The target is a bacterial acyl carrier protein.

Target sequence: MLRRQQLRRFILENYLFTDEQCALGDDDSFLEREILDSTGIMELILFLEEQYGITVEEQEMTPDNLDSVSRLLDYLQRKQSAIAVGH

Starting minibinder sequence: SRRRRLERLQDEALERAAEELRDEFDDDEFEDALRDFRRFLSRLRRRAAGGGGAAAASSSAASGGASSEERWKNLQIMYKIKRKFMEIMEEMQ

The predicted pose of the binder on its target:
């Protein structure tokens, strides 16, 4: 999936500084594994909003939505399905 | 000079945003979030200033003592600061 590749590339390049795919598991917690700090999550949110044309609302800023690649993919699917009415 | 003007506007906007929001939150929690937002803004500025090569040493290691709940609350306060900051920046232009 294109979104998975984009998300993984963003994290690997900007926070893990590697192109090794095994360095990042899709279910790895960004905060528990110390892949991102709070500032890094903020940068991730900016990336999501710019790349996917969404607005992340304050109440959506939760671990269930944002704390791993797989959670981000599920969140983006729900968010874009709600927005992409008809197309 | 254009960049320095932008940074002065950003600093002013951030101080005004903090002034408007500070009373809505616990003082210590707000100060932590404001500190982290300043770090975020600094990282954006370094990226803009030279194509990021000089900023590679930024550590992702978070302070180890904060609980997950505390870190997510901190993030939510940071985001409120960001929204107010952007609103003020738009007004100043």
């Amino acid at each position: 999936m294109l979104r998975r590749q984009q998300l993984r590339r963003f994290i690997l390049e900007n926070y893990l500084f590697t192109d090794e795919q095994c360095a990042l598991g899709d279910d790895d917690s960004f905060l528990e594994r110390e892949i991102l700090d709070s500032t890094g999550i903020m940068e991730l949110i900016l990336f999501l909003e710019e790349q996917y044309g969404i607005t992340v609302e304050e109440q959506e800023m939760t671990p269930d939505n944002l704390d791993s690649v797989s959670r981000l993919l599920d969140y983006l699917q729900r968010k874009q399905s709600a927005i992409a009415v008809g197309h | 000079s254009r960049r320095r003007r932008l940074e002065r506007l950003q600093d002013e906007a951030l101080e005004r945003a903090a002034e408007e929001l500070r009373d809505e939150f616990d003082d210590d929690e707000f100060e932590d979030a404001l500190r982290d937002f300043r770090r975020f803004l600094s990282r954006l500025r370094r990226r803009a200033a030279g194509g990021g090569g000089a900023a590679a040493a930024s550590s992702s290691a978070a302070s180890g003592g904060a609980s997950s709940e505390e870190r997510w609350k901190n993030l939510q306060i940071m985001y409120k600061i960001k929204r107010k900051f952007m609103e003020i920046m738009e007004e100043m232009q």

Every structure and binding effect described here is computed rather than measured.

## Mutant 1: L44Q and L75I

Q: Binder Leu44 rests on target Leu46, and binder Leu75 on target Ile41, Met42 and Met61. What is the predicted effect of L44Q and L75I on binding?

A: Improvement. Gln44 only grazes the target, while Ile75 sits against target Ser38 and Ile41. Isoleucine branches close to the backbone and may fit here more snugly, though either edit could be responsible. This mutant becomes the reference, the best design so far and the base for further edits.

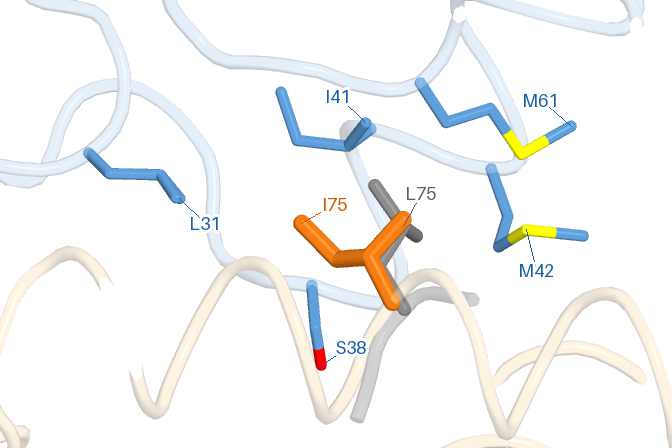
L75I beside target Ser38, Ile41, Met42 and Met61, with the old side chain gray, the new one orange and target residues blue. Each close-up shows one of several predicted models, with close polar atoms joined by dashes; the description keeps to bonds found in a majority of the models.

## Mutant 2: A56H, S67T and K82Q

Q: In the binder's loop, Ala56 brushes target Phe17 and Ser67 has no lasting contact; in helix 3, Lys82 leans on target Met42. Following A56H, S67T and K82Q, how does predicted binding compare with the reference?

A: It is better. His56 lies against target Asn14, Tyr15 and Phe17 and hydrogen-bonds to the Asn14 backbone. Gln82 meets target Leu46, and Thr67 stays free. The extra loop contact may help, as may removing a charge beside nonpolar residues. All three edits enter the reference.

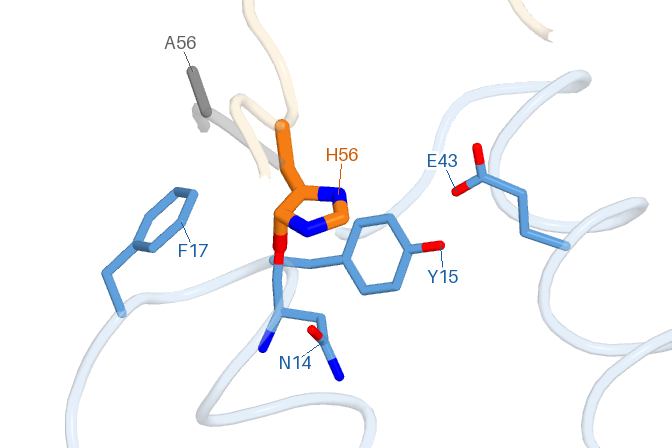
A56H near target Asn14, Tyr15 and Phe17.

## Mutant 3: R43H, H56E and I75N

Q: Binder Arg43 forms a salt bridge with target Glu43, His56 covers target Asn14, Tyr15 and Phe17, and Ile75 touches target Ser38 and Ile41. With R43H, H56E and I75N, would the binder be expected to hold on more firmly?

A: No, less firmly. His43 trades the salt bridge for a hydrogen bond, and Glu56 lets go of the target. Asn75 hydrogen-bonds to the target's Ser38 backbone but puts a polar amide against Ile41. Any of these could cost binding, and none is kept.

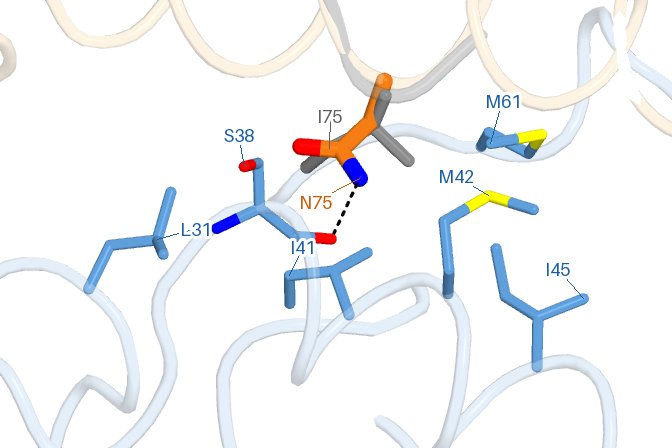
I75N near target Ser38 and Ile41.

## Mutant 4: R39H, K84R and E87R

Q: Binder Arg39, Lys84 and Glu87 make no persistent target contact. Do R39H, K84R and E87R strengthen or weaken the modelled complex?

A: They do neither. His39 skims target Thr39 and both new arginines stay clear, which probably explains the indifference. The reference stands.

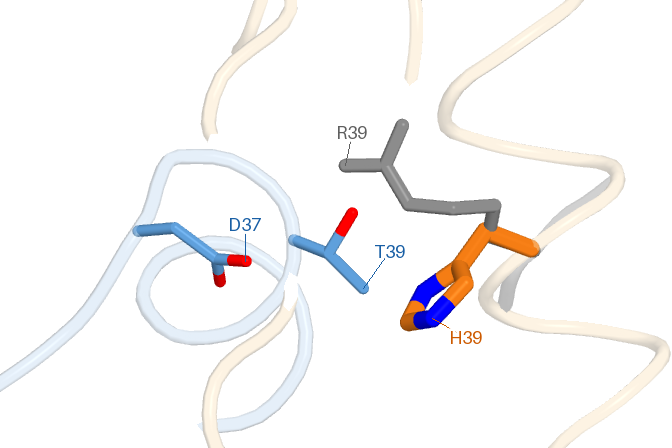
R39H near target Asp37 and Thr39.

## Mutant 5: F37W, S59E and I75M

Q: Binder Phe37 rests on target Met42, Ser59 grazes target Asp37, and Ile75 meets target Ser38 and Ile41. Is predicted binding better after F37W, S59E and I75M, or not?

A: Not. It's far worse, and the edits are dropped. Trp37 and Glu59 keep their predecessors' partners, while Met75 extends to target Ile45 and Met61. Binder Gln76 loses packing against target Glu58 and Met61, so the longer side chain may disturb helix 3. Glu59 also brings negative charge near the target's Asp37.

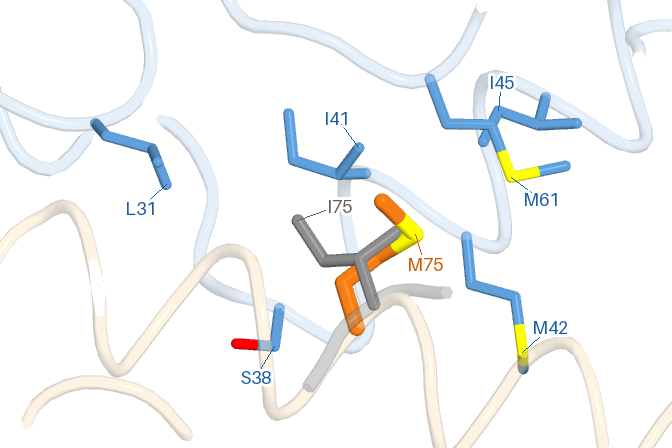
I75M among target Ser38, Ile41, Ile45 and Met61.

## Mutant 6: H56S, I75F and M78V

Q: Binder His56 lies on the target's Tyr15 patch, Ile75 on its Ser38 and Ile41, and Met78 on its Ser38, Thr39 and Met42. Would H56S, I75F and M78V be predicted to loosen the grip?

A: Yes, greatly. Ser56 keeps the backbone hydrogen bond but loses target Phe17, and Val78 loses target Thr39. Phe75 spreads onto target Met42, Ile45 and Met61, perhaps crowding the site, although the shortened side chains could also be to blame. The reference is unchanged.

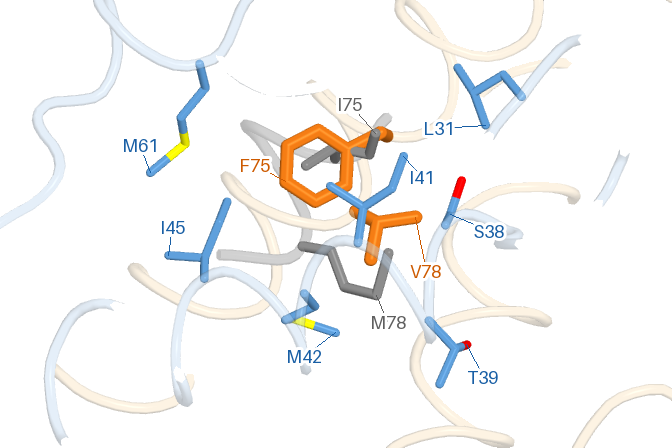
I75F and M78V near target Ser38, Thr39, Ile41 and Met42.

## Mutant 7: S59V and S60R

Q: In the binder's loop, Ser59 lightly touches target Asp37 and Ser60 has no steady partner. What verdict describes the predicted effect of S59V and S60R?

A: None. Neither new side chain settles on the target, suggesting that this stretch contributes little. Neither edit is adopted.

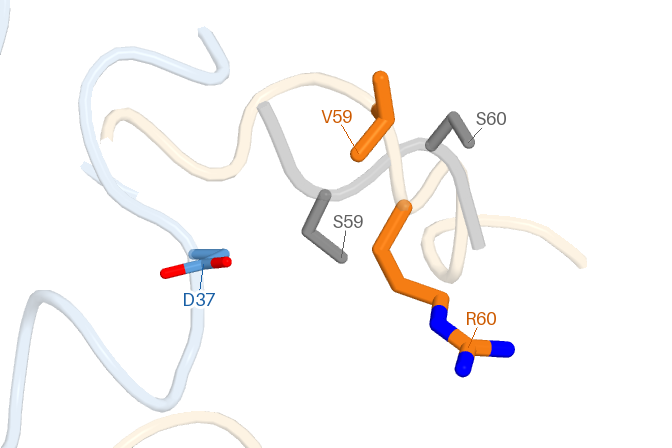
S59V and S60R near target Asp37.

## Mutant 8: R71D and W72N

Q: Binder Arg71 leans on target Leu31, and Trp72 nestles among target Leu31, Ile41, Met61, Thr62, Pro63, Leu66 and Asp67. After R71D and W72N, how does computed binding compare with the reference?

A: It is far worse. Asp71 loses contact, and Asn72 merely brushes target Met61, Thr62 and Pro63. A small amide cannot cover this largely hydrophobic pocket as tryptophan does. That is the likeliest cause, though Asp71 also adds negative charge near an acidic target. Both edits are discarded.

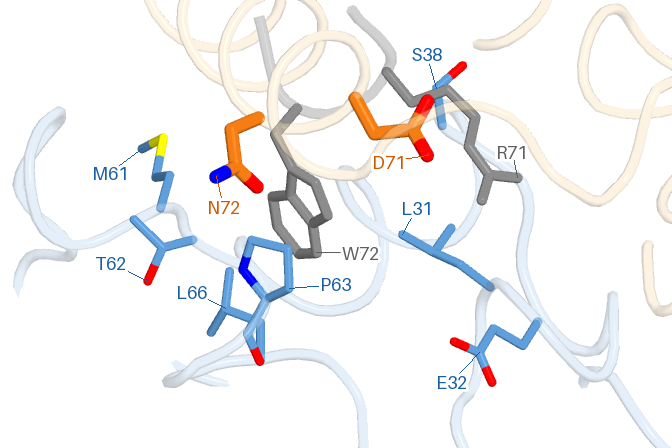
W72N and R71D near target Leu31, Met61, Pro63 and Leu66.

## Mutant 9: H56R, R71K and Y79F

Q: Binder His56 covers the target's Tyr15 patch, and Arg71 touches target Leu31. Binder Tyr79 lies on target Ile45, Leu46 and Met61 and hydrogen-bonds to Glu49. Would H56R, R71K and Y79F give a firmer predicted hold?

A: No, about as firm as before, so the reference stays. Arg56 retains only target Phe17, and Lys71 still meets target Leu31. Phe79 keeps the hydrophobic packing without the hydrogen bond, while binder Arg83 forms a salt bridge with target Glu49. The histidine and the tyrosine hydroxyl both seem replaceable, though that bridge may compensate.

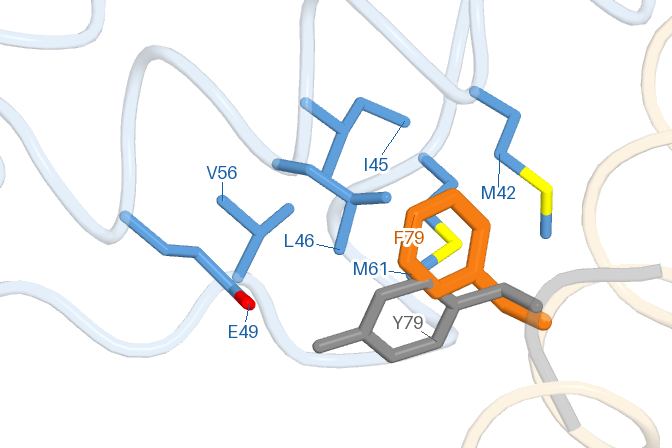
Y79F beside target Ile45, Leu46, Glu49 and Met61.

## Mutant 10: F40H, Q76D and Y79L

Q: Binder Phe40 covers target Thr39, Met42, Glu43 and Leu46. Binder Gln76 touches target Glu58 and hydrogen-bonds to the Met61 backbone, while Tyr79 spans the target's Ile45 patch. Do F40H, Q76D and Y79L strengthen or weaken the predicted complex?

A: Neither, and they are not retained. His40 hydrogen-bonds to target Glu43, Leu79 holds target Ile45 and Met61, and binder Arg83 again pairs with target Glu49. These contacts may offset Asp76, which loses the backbone bond and sits near the like charge of target Glu58.

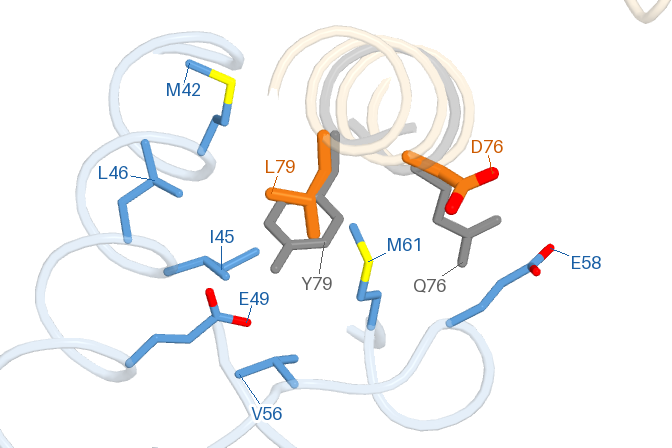
Y79L and Q76D near target Ile45, Glu58 and Met61.

## Mutant 11: F37Y, H56R and Y79F

Q: Binder Phe37 touches target Met42, His56 the target's Tyr15 patch, and Tyr79 its Ile45, Leu46, Glu49 and Met61. Is modelled binding better after F37Y, H56R and Y79F, or not?

A: Not better; essentially unchanged, as is the reference. Tyr37 stays on target Met42, and Phe79 on the nonpolar patch, so the rings probably matter more than their hydroxyls. Arg56 hardly reaches target Phe17, another hint that the loop contact is optional.

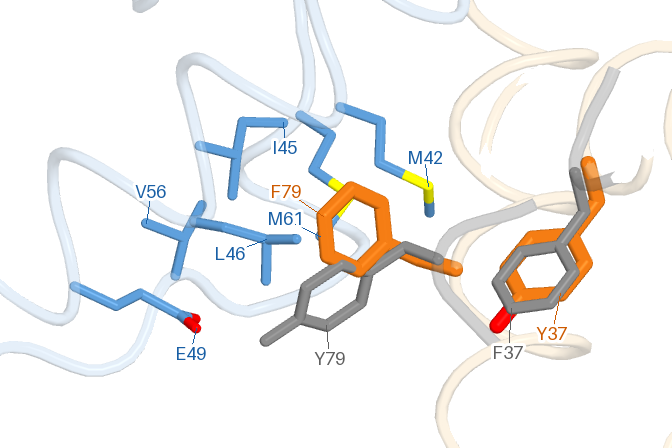
Y79F and F37Y near target Met42, Ile45 and Leu46.

## Mutant 12: R43M, S68F and I75K

Q: Binder Arg43 pairs with target Glu43, Ser68 skims target Pro63, and Ile75 abuts target Ser38 and Ile41. With R43M, S68F and I75K, would the binder be expected to lose grip?

A: Yes, by a wide margin, and its pose shifts. Met43 gives up the salt bridge, and Phe68 presses on target Leu31, Glu32, Pro63 and Asp67. Lys75 brings a charge against the target's nonpolar Ile41, a plausible penalty, though not one tested alone. None of these edits survives.

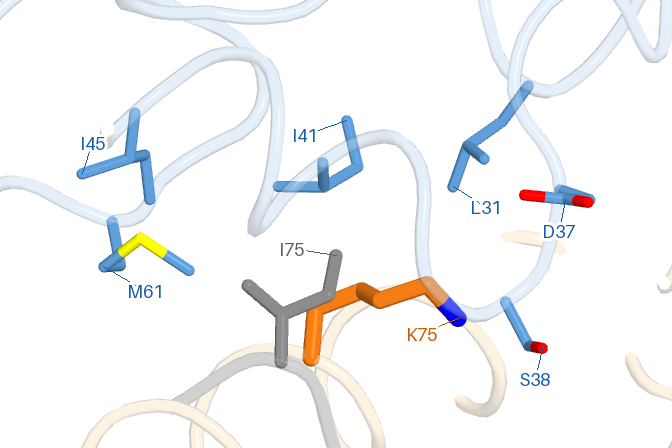
I75K beside target Ser38 and Ile41.

## Mutant 13: F40M and I75F

Q: Binder Phe40 lies across target Thr39, Met42, Glu43 and Leu46, and Ile75 against target Ser38 and Ile41. What do F40M and I75F do to predicted binding?

A: Decline. The drop is large, and the binder's placement is too uncertain to read contacts from. Phe75 also appears in mutant 6, which casts suspicion on its bulk without clearing Met40. The reference remains.

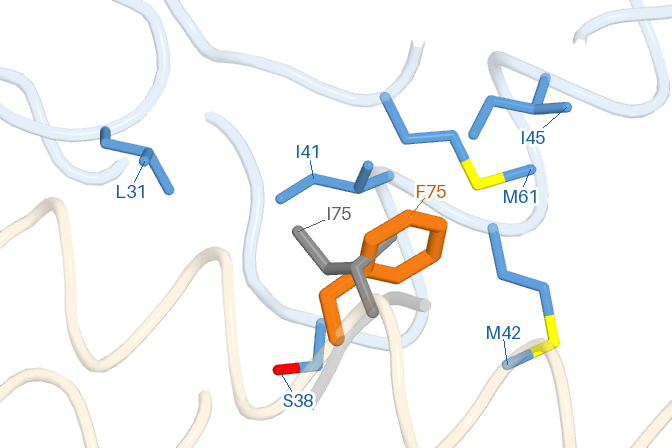
I75F with target Ser38, Ile41, Met42 and Met61.

## Mutant 14: M78F and Y79G

Q: Binder Met78 touches target Ser38, Thr39 and Met42, and Tyr79 touches target Ile45, Leu46, Glu49 and Met61. Following M78F and Y79G, how does predicted binding compare with the reference?

A: It is much worse, and both edits are left behind. Phe78 keeps only target Met42, which binder Phe37 and Phe40 no longer pack against. Gly79 leaves the hydrophobic patch bare and may destabilize the helix. Since phenylalanine and leucine are tolerated at 79, losing the side chain is a likely contributor.

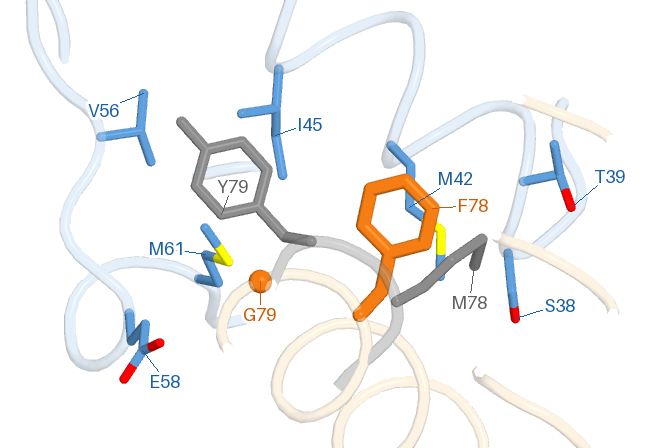
Y79G and M78F near target Met42, Ile45 and Met61.

## Mutant 15: D28E and S59V

Q: Binder Asp28 has no lasting target contact, and Ser59 grazes target Asp37. Would D28E and S59V make the modelled hold firmer?

A: No, it stays about the same. Neither Glu28 nor Val59 engages the target, so there is probably little to gain or lose. The reference is kept.

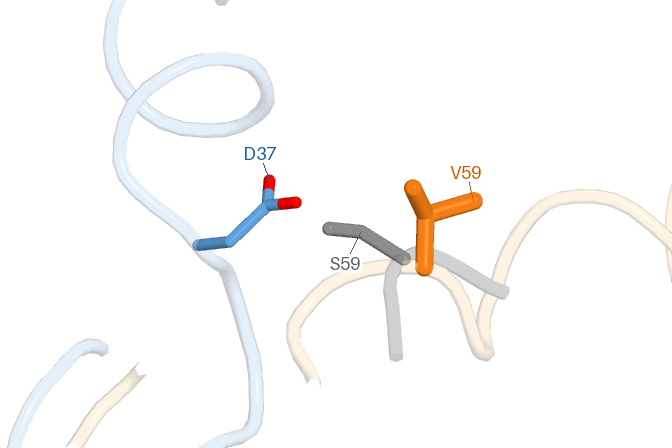
S59V near target Asp37.

## Mutant 16: S59V and F85V

Q: Binder Ser59 brushes target Asp37, while Phe85 has no regular target partner. Do S59V and F85V strengthen or weaken the computed complex?

A: They do neither and are set aside. Val59 skims target Glu34, Ile35 and Asp37, apparently too lightly to matter, and Val85 stays off the interface.

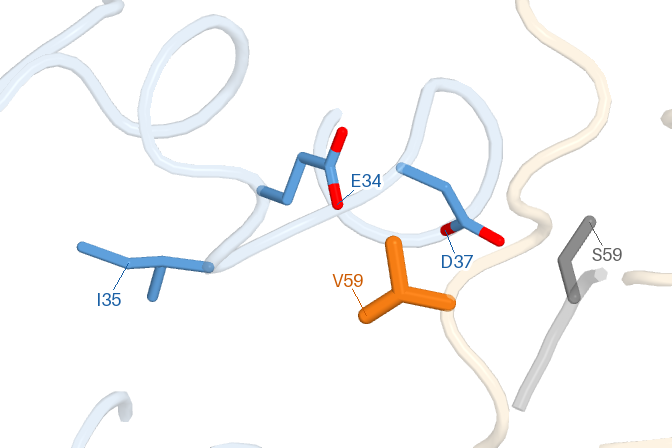
S59V near target Glu34, Ile35 and Asp37, with the old binder overlaid on the new pose.

## Mutant 17: S59V and K73R

Q: Binder Ser59 just reaches target Asp37, and Lys73 makes no steady contact. Is predicted binding better after S59V and K73R, or not?

A: Not better; about the same, so the reference holds. Val59 is free, and Arg73 gains a salt bridge with target Glu58. The contacts don't explain why that brings no benefit.

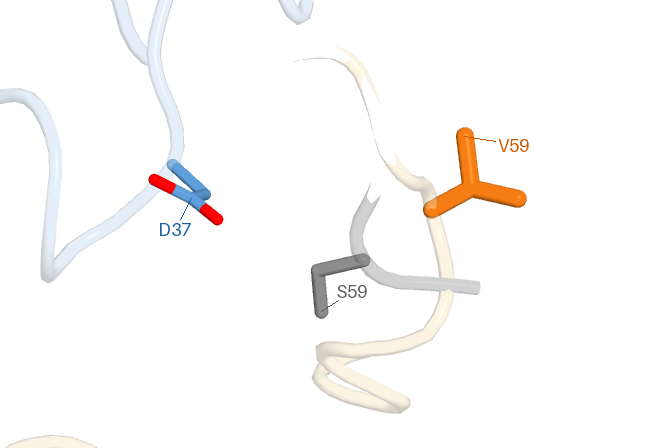
S59V near target Asp37.

## What this target wants from a binder

The best design is mutant 2, carrying L44Q, A56H, S67T, L75I and K82Q. It is predicted to bind far better than the start, with a confidently modelled interface.

Final sequence: SRRRRLERLQDEALERAAEELRDEFDDDEFEDALRDFRRFLSRQRRRAAGGGGAAHASSSAASGGATSEERWKNIQIMYKIQRKFMEIMEEMQ

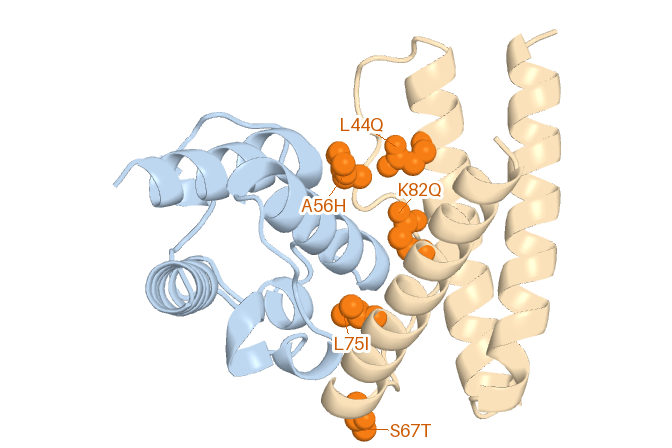
The final complex, with the target pale blue, the binder pale orange and side chains that differ from the start as orange spheres.

The predictions favor a largely hydrophobic face on binder helix 3, although the edits come in groups and single-position lessons remain inferences. They favor tryptophan at 72 for the pocket around target Leu31, Met61 and Pro63, compact isoleucine at 75 against target Ile41, and methionine at 78 across target Ser38, Thr39 and Met42. Position 79 needs a substantial side chain for target Ile45 and Met61: tyrosine, phenylalanine or leucine.

On binder helix 2, the predictions favor rings at 37 and 40 over target Met42, and Arg43 opposite target Glu43. Binder His56 and Gln76 add backbone hydrogen bonds but appear replaceable, and arginine or lysine serves at 71. Edits at binder positions with little target contact, such as 59, 60 and 84, make little predicted difference.

The changes to avoid are those found in mutants with weaker predicted binding: a small polar residue at 72, glycine at 79, valine or phenylalanine at 78, and a longer, bulkier, polar or charged replacement for Ile75.